Student: The target is a phage protein with this sequence: MEEELDIIALVSESLAGLNVDVIEGWYDKELNNTHITVHEYLDQEDDFEDDDASTLEHNLQIDVWSMDSLEAYTLKKKIRKLMKKNEFKYESGQDFYEVDTGIYHKALRFTYLEEI

The starting minibinder is: QSKRKLTKKEKEQYIAFIADLGAEIQYMERQMAAGGEEEDEDDEVDMEDYQQALRQHQMYLQMINQ

The two are predicted to dock like this:
Amino acid sequence: MEEELDIIALVSESLAGLNVDVIEGWYDKELNNTHITVHEYLDQEDDFEDDDASTLEHNLQIDVWSMDSLEAYTLKKKIRKLMKKNEFKYESGQDFYEVDTGIYHKALRFTYLEEI
Amino acid sequence: QSKRKLTKKEKEQYIAFIADLGAEIQYMERQMAAGGEEEDEDDEVDMEDYQQALRQHQMYLQMINQ
């Protein structure tokens, strides 16, 4: 029973070379520096139909938070490269900008198939 | 439709955002013009990212012009 995969730890390890804080969960408004947050999400389209007995699908959202638009874009590209190298599949991305705070937010979604 | 006027500070924030987003778009366009043959496929510009940036840029330009 020691085969439990900590998918968040795997993501954090995959991104360790970025030299940017990677935090599980959601935005921390006390961090005004560039940082990355990671959490799992539910895929509404295929929550239970495509899972077979030998694999588990993990759905991950990685959010880049930065006050510098080009830095956020550059990190997005680096994240996609590192995640792909570690067997994560990129699904989609969406960009947001919070005018009141001046923070750029790039949301990235990945899937990972865990063989069990 | 909300007819709330933007304050001077809000308008300046949108202008700064438009400039920053414009710089990001220009960076992507330069990457596409370079052909991307130097490296692997991961350095290529994602066309969905590019189109999203263009739509957001145009949306904010329209907000400022109203």
């Amino acid at each position: 029973m020691e085969e439990e995969l900590d998918i968040i730890a795997l993501v954090s390890e995959s991104l360790a070379g970025l030299n940017v804080d990677v935090i599980e969960g959601w935005y921390d408004k006390e961090l005004n520096n560039t940082h990355i947050t990671v959490h799992e999400y539910l895929d509404q389209e295929d929550d239970f139909e495509d899972d077979d007995a030998s694999t588990l699908e993990h759905n991950l959202q990685i959010d880049v938070w930065s006050m510098d638009s080009l830095e956020a874009y550059t990190l997005k590209k680096k994240i996609r490269k590192l995640m792909k190298k570690n067997e994560f599949k990129y699904e989609s991305g969406q960009d947001f900008y919070e005018v009141d705070t001046g923070i750029y937010h790039k949301a990235l979604r990945f899937t990972y198939l865990e063989e069990i | 439709q909300s007819k709330r006027k933007l304050t001077k500070k809000e308008k300046e924030q949108y202008i700064a955002f438009i400039a920053d987003l414009g710089a990001e778009i220009q960076y992507m366009e330069r990457q596409m013009a370079a052909g991307g043959e130097e490296e692997d496929e991961d350095d290529e510009v994602d066309m969905e990212d590019y189109q999203q940036a263009l739509r957001q840029h145009q949306m904010y330009l329209q907000m400022i012009n109203q």

All structures and binding effects here are computed rather than measured.

Is F17Y with D49L likely to hurt the interaction?

Tutor: Yes, it is predicted to hurt. Neither this design nor the start can be placed reliably on the target, so contacts cannot say why. The start remains the running best.

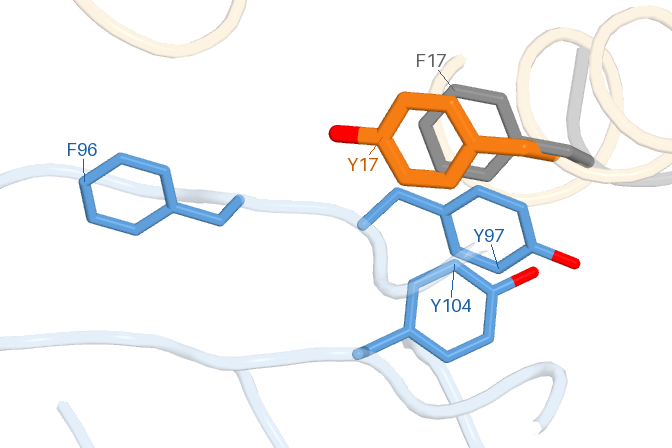
F17Y near target F96, Y97 and Y104, with the old side chain gray, the new one orange and target residues blue. Here and below, any dashes link polar atoms that lie close in one sampled model; the description keeps to bonds found in a majority of the models.

Student: Does the design with E24K, D42E and D46K bind more tightly or more loosely?

Tutor: Neither; it should bind about as well. Despite the charge reversals, there is still no credible binding position, and nothing is kept.

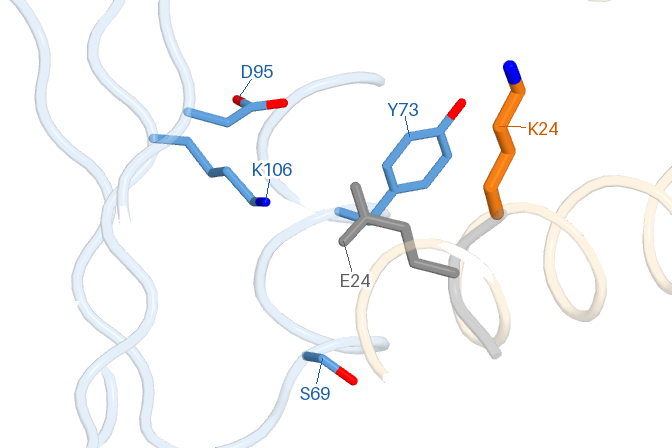
E24K near target S69, Y73, D95 and K106.

Student: Rate A23V, E24Q and D49E together: helps, hurts or neutral?

Tutor: Helps, by prediction, and a defined complex appears. On the binder's first helix, V23 rests against target L70, while Q24 lies against target Y73 and hydrogen-bonds to target D95. E49, on the second helix, has no lasting contact. A larger hydrophobic group beside leucine and one less acid near aspartate are plausible reasons, though neither is isolated. This becomes the running best.

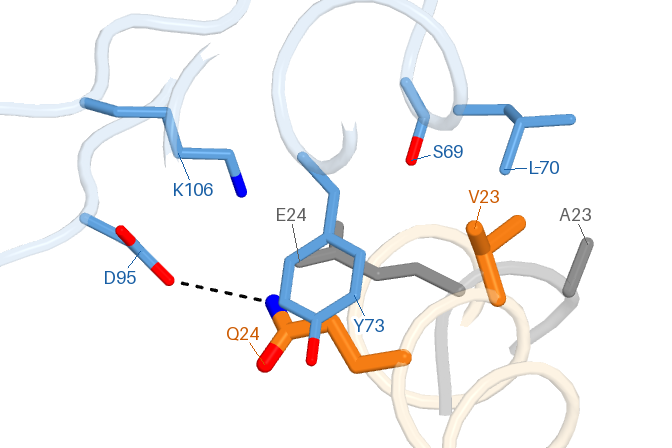
E24Q and A23V near target L70, Y73 and D95.

Student: Give a verdict on K9F with Y27F: tighter, looser or the same?

Tutor: About the same, as modelled. Binder position 9 still touches target V99 but loses its salt bridge to target D100. The binder's F27 keeps target Y73 and adds target K77, and its D43 pairs with target K81. Gains may offset the loss, and the running best stands.

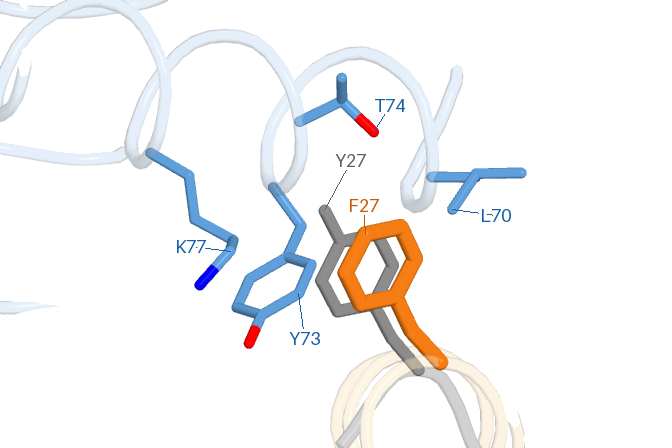
Y27F near target L70, Y73, T74 and K77.

Student: After V23I and E49D, does binding go down?

Tutor: Yes, predicted binding drops. Binder V23 sits against target L70, but the new design has no dependable placement. Isoleucine may fit that spot poorly, or shortening binder E49 may matter despite its lack of a steady partner.

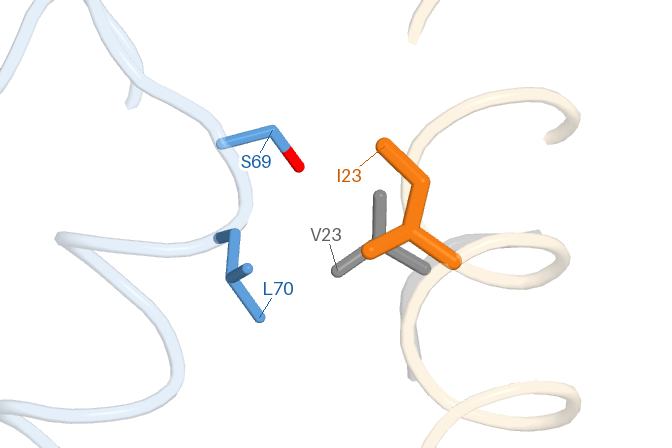
V23I near target S69 and L70.

Student: Are D20L and V23Y likely to hurt?

Tutor: Yes, the predicted loss is large, and no clear complex remains. Binder D20 hydrogen-bonds to target S69, lies against target Y104 and forms a salt bridge with target K106, although the target's acidic D95 is close. Leucine cannot make those polar bonds, and tyrosine may crowd target L70.

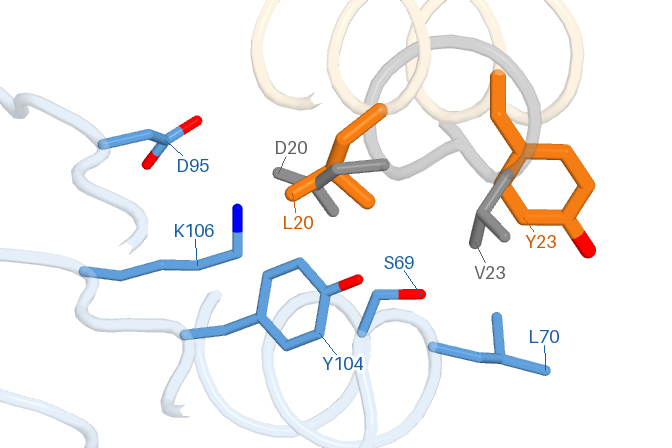
D20L and V23Y near target S69, L70, Y104 and K106.

Student: With A16L, Q24R and E49M, is binding tighter or looser than for the running best?

Tutor: Much looser, in the prediction, with no trustworthy placement. The binder's small A16 nestles against target Y97 and Y104, where leucine may not fit. Arginine also replaces the binder glutamine that bonds to target D95, so the blame cannot be assigned.

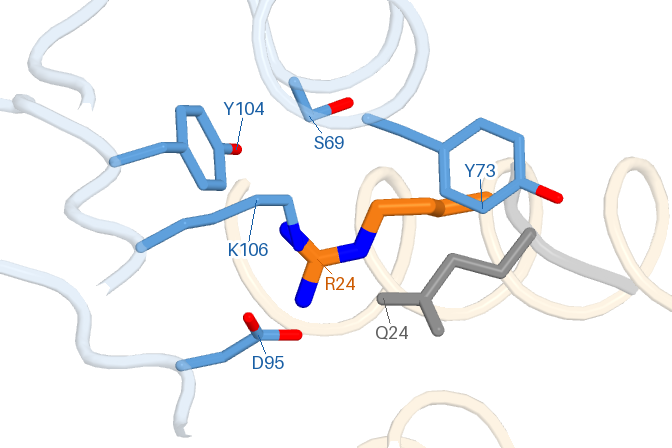
Q24R near target Y73, D95 and K106.

Student: How do you rate Q13S, A16F and D42L?

Tutor: They are predicted to hurt, leaving the binding position uncertain. In the running best, binder Q13 bonds to the backbone of target Y97 and touches target V99, while binder D42 pairs with target K84. Serine may be too short, leucine has no charge, and phenylalanine may overfill the space at binder position 16.

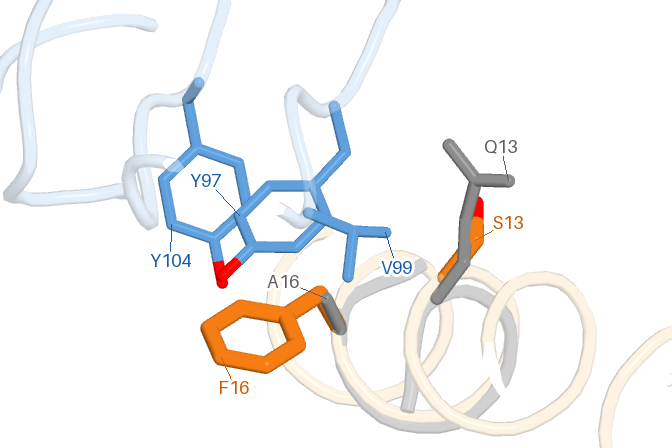
A16F and Q13S near target Y97, V99 and Y104.

Student: What is the verdict on E12G, F17V and E49N?

Tutor: Far looser, as computed, with no settled complex. Binder E12 leans on target V99, and binder F17 on target F96. Smaller side chains probably give up that packing, and glycine and valine may also weaken the helix.

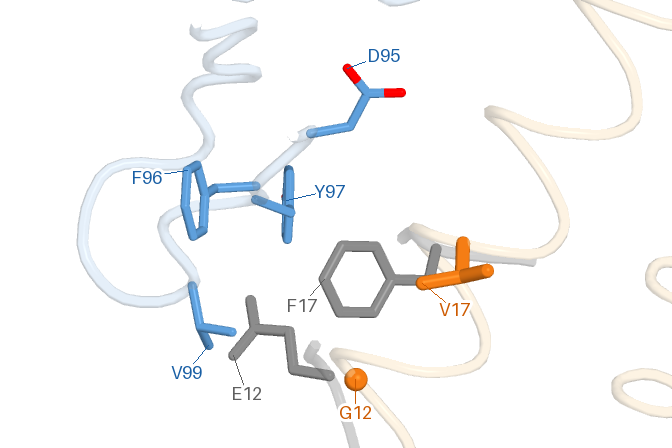
F17V and E12G near target F96, Y97 and V99.

Student: Does binding fall with A19I, D20W and Q24H?

Tutor: Yes, it is expected to fall sharply, and the placement becomes unreliable. Binder A19 only grazes target S69 and Y104, but binder D20 and Q24 supply polar bonds to the target's S69, K106 and D95. Bulky rings may disrupt that network.

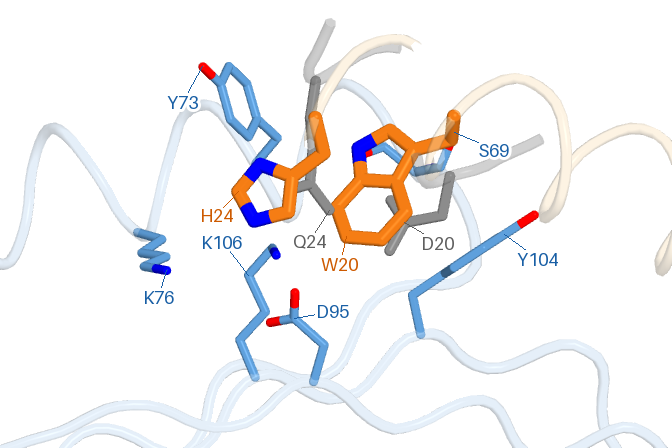
D20W and Q24H near target S69, Y73, D95 and K106.

Student: Would Q24M with D40E hurt the interaction?

Tutor: Yes, the prediction is weaker binding. Binder M24 still lies against target Y73 but loses glutamine's hydrogen bond to target D95. In the binder's loop, E40 only brushes target K81, where D40 makes a salt bridge. Either loss could be responsible.

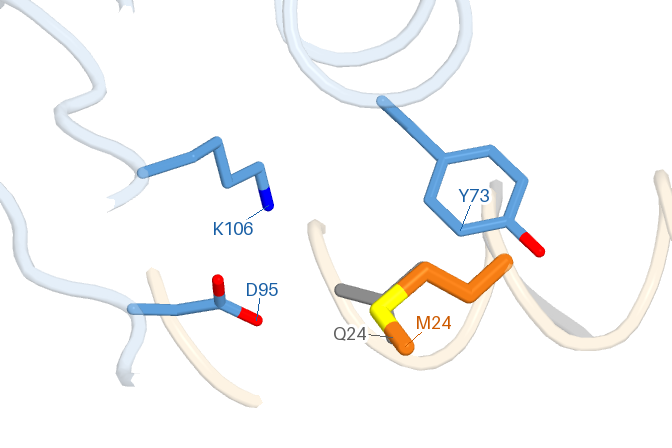
Q24M near target Y73, D95 and K106.

Student: Do Q13E, F17L and Q31L make binding tighter or looser?

Tutor: Neither; modelled binding is similar. Binder L17 reaches target D95 and Y97 as well as F96, but binder E13 loses the bond to the target's Y97 backbone, so the effects may cancel. Binder position 31 has no steady contact either way. Nothing is carried forward.

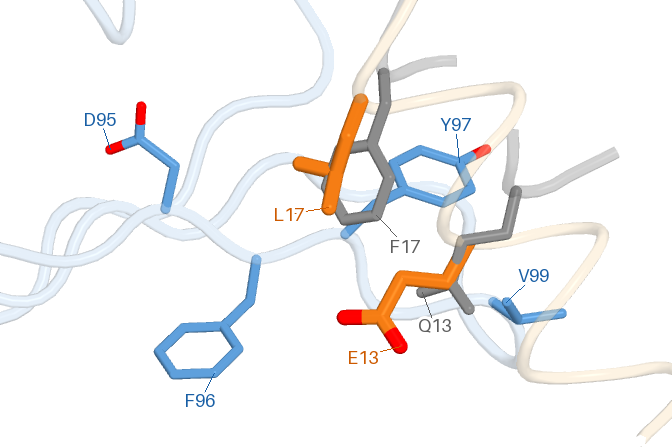
F17L and Q13E near target D95, F96, Y97 and V99.

Student: Rate K9L, D20K and Y27I.

Tutor: They hurt badly in the prediction, and no convincing complex forms. The binder gives up the charges that pair with target D100 and K106, plus the ring against target Y73. Its new K20 might welcome target D95 but would probably repel target K106.

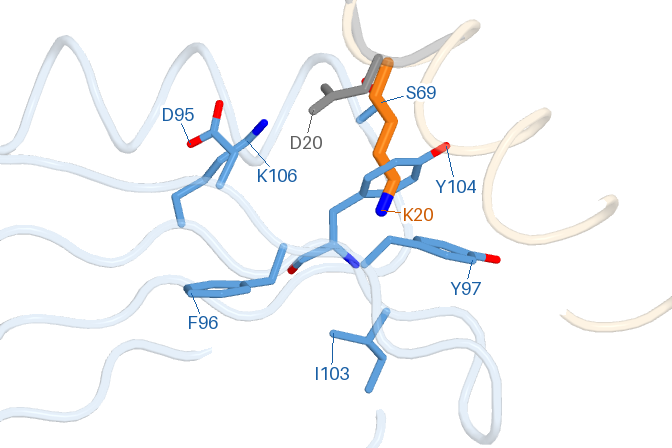
D20K, laid onto the earlier design's pose, near target S69, D95, Y104 and K106.

Student: Tighter, looser or the same for D20L with E49M?

Tutor: Far looser, by prediction, again without a reliable placement. Since binder E49 has no steady partner here, losing binder D20's bonds to target S69 and K106 is the likelier cause, though E49M cannot be cleared.

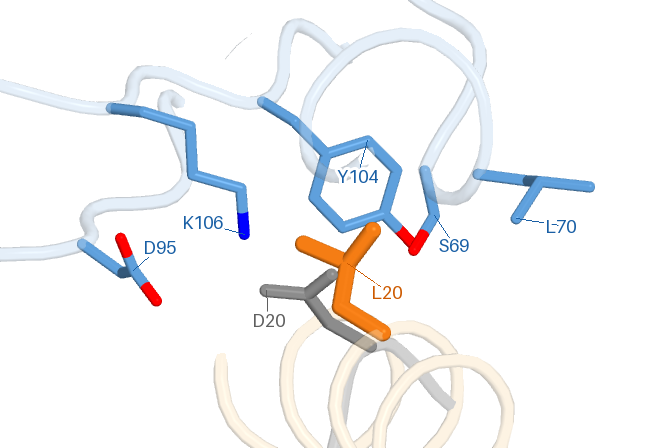
D20L, laid onto the earlier design's pose, near target S69, Y104 and K106.

Student: After F17L and M28S, does binding go down?

Tutor: No, it is predicted to stay about level. Binder L17 touches target Y97 as well as F96, and binder S28, like methionine, only skims target Y73. Binder D46 gains a salt bridge to target R80, yet the extra contacts bring no clear benefit, and the running best stands.

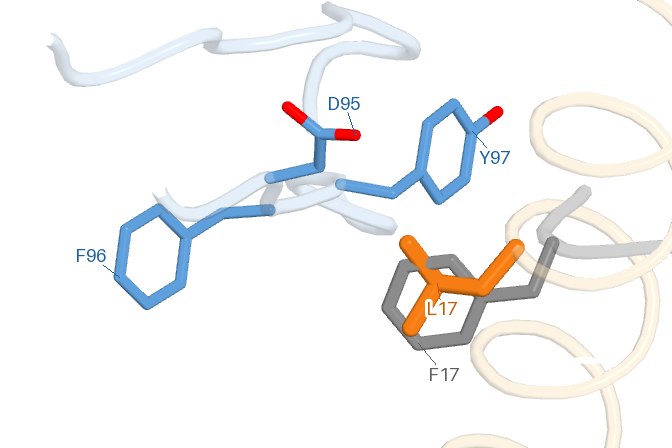
F17L near target D95, F96 and Y97.

Student: Are A16G, F17L and M28D likely to hurt?

Tutor: No, they are predicted to help. Binder D28 now presses against target Y73 and hydrogen-bonds to it, a natural role for a carboxylate beside a hydroxyl. Binder L17 covers target F96 and Y97, while G16 touches target Y97 and Y104 more lightly than alanine. Binder Y27 adds target L70 and T74, and binder D46 pairs with target R80.

Since F17L also appears in neutral designs, the new hydrogen bond or a closer fit allowed by glycine may make the difference. All three substitutions enter the running best.

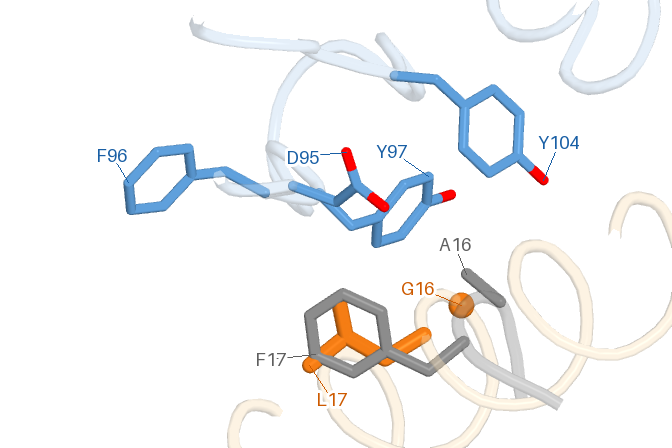
F17L and A16G near target F96, Y97 and Y104.

Student: Does adding A19H and D46Y make it bind more tightly or more loosely?

Tutor: More tightly, as modelled. Binder H19 settles against target Y104, which alanine hardly reaches. Binder Y46 gives up the salt bridge to target R80 and just grazes target K77, while binder E49 loses bonds to target K76 and Y90. Histidine's packing may outweigh those losses, but it is not tested alone. Both substitutions are kept.

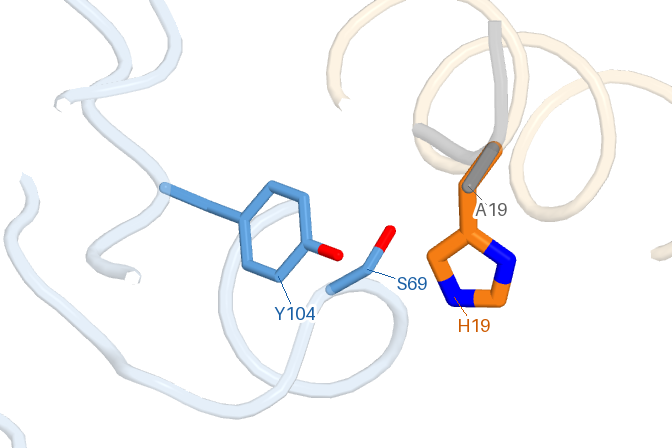
A19H near target S69 and Y104.

Student: Do G16Y, L17E and D28H help, hurt or make no difference?

Tutor: They hurt predicted binding greatly. Binder E17 loses target F96 and scarcely reaches target Y97, suggesting that charge suits this aromatic patch poorly. Binder Y16 meets target Y97 but may need too much room, and binder H28 keeps the hydrogen bond to target Y73 without the packing. New bonds from binder Q24 to target D95 and binder E49 to target K77 do not rescue the design.

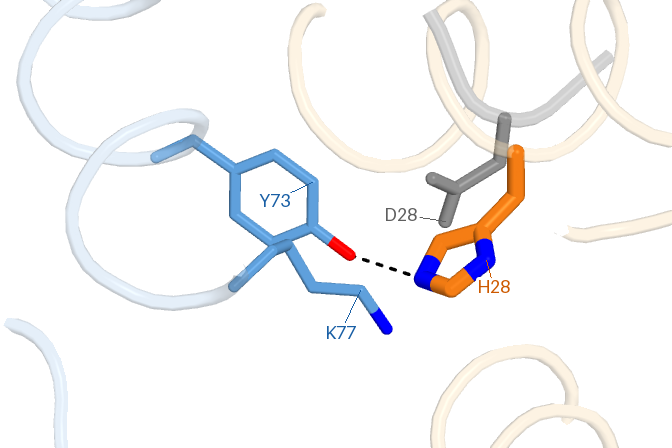
D28H near target Y73 and K77.

Student: What is the verdict on K11L, L17F and G22A?

Tutor: Much looser, as computed, with no dependable complex. Binder K11 and G22 have no steady target contact, while L17 sits on target F96 and Y97. Phenylalanine is tolerated there in earlier designs, so the contacts do not explain a loss this large. None of these is kept.

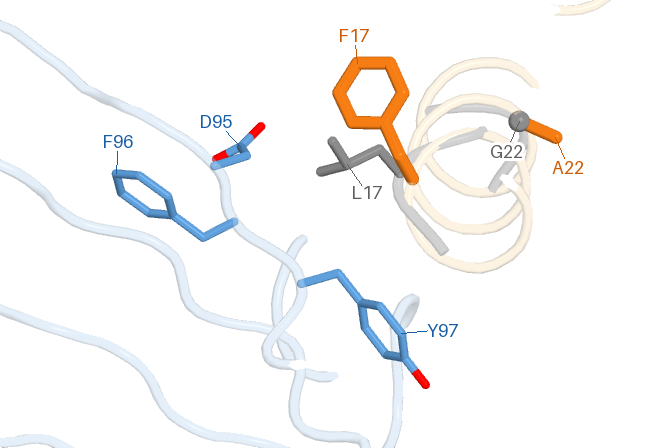
L17F and G22A near target D95, F96 and Y97.

Student: Which design is best overall?

Tutor: The one carrying A16G, F17L, A19H, A23V, E24Q, M28D, D46Y and D49E. It is predicted to bind far better than the start, with a confidently modelled interface. Its sequence is: QSKRKLTKKEKEQYIGLIHDLGVQIQYDERQMAAGGEEEDEDDEVYMEEYQQALRQHQMYLQMINQ

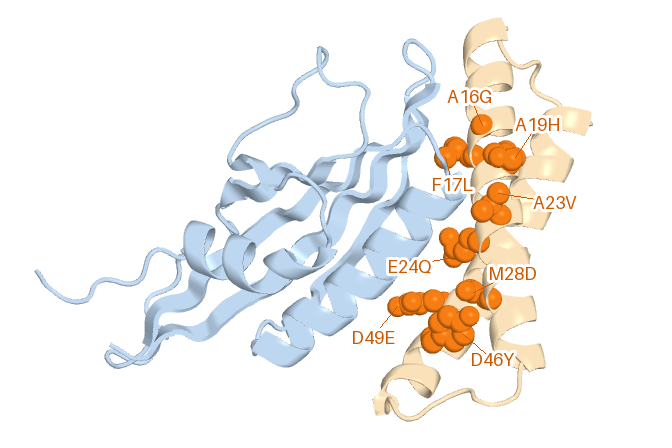
The whole final complex, with the target pale blue, the binder pale orange and side chains that differ from the start as orange spheres.

Student: What does this target want from a binder?

Tutor: The predictions favor an interface carried by the binder's first helix, with D20 at its center, bonded to target S69 and K106. On one side, they favor a small residue at 16, a hydrophobic one such as leucine at 17 against target F96 and Y97, and histidine at 19 against target Y104. Farther out, binder E12 and Q13 meet target V99, and binder K9 pairs with target D100.

On the other side, they favor valine at 23 against target L70, with glutamine at 24, an aromatic ring at 27 and aspartate at 28 gathered around target Y73. The second helix adds acids, D42 for target K84 and E49 for target R80.

Because substitutions come in groups, each preference is an inference. Still, the predictions argue against replacing binder D20, Q24 or E49, putting bulk at 16, going larger than valine at 23, or placing a charge at 17.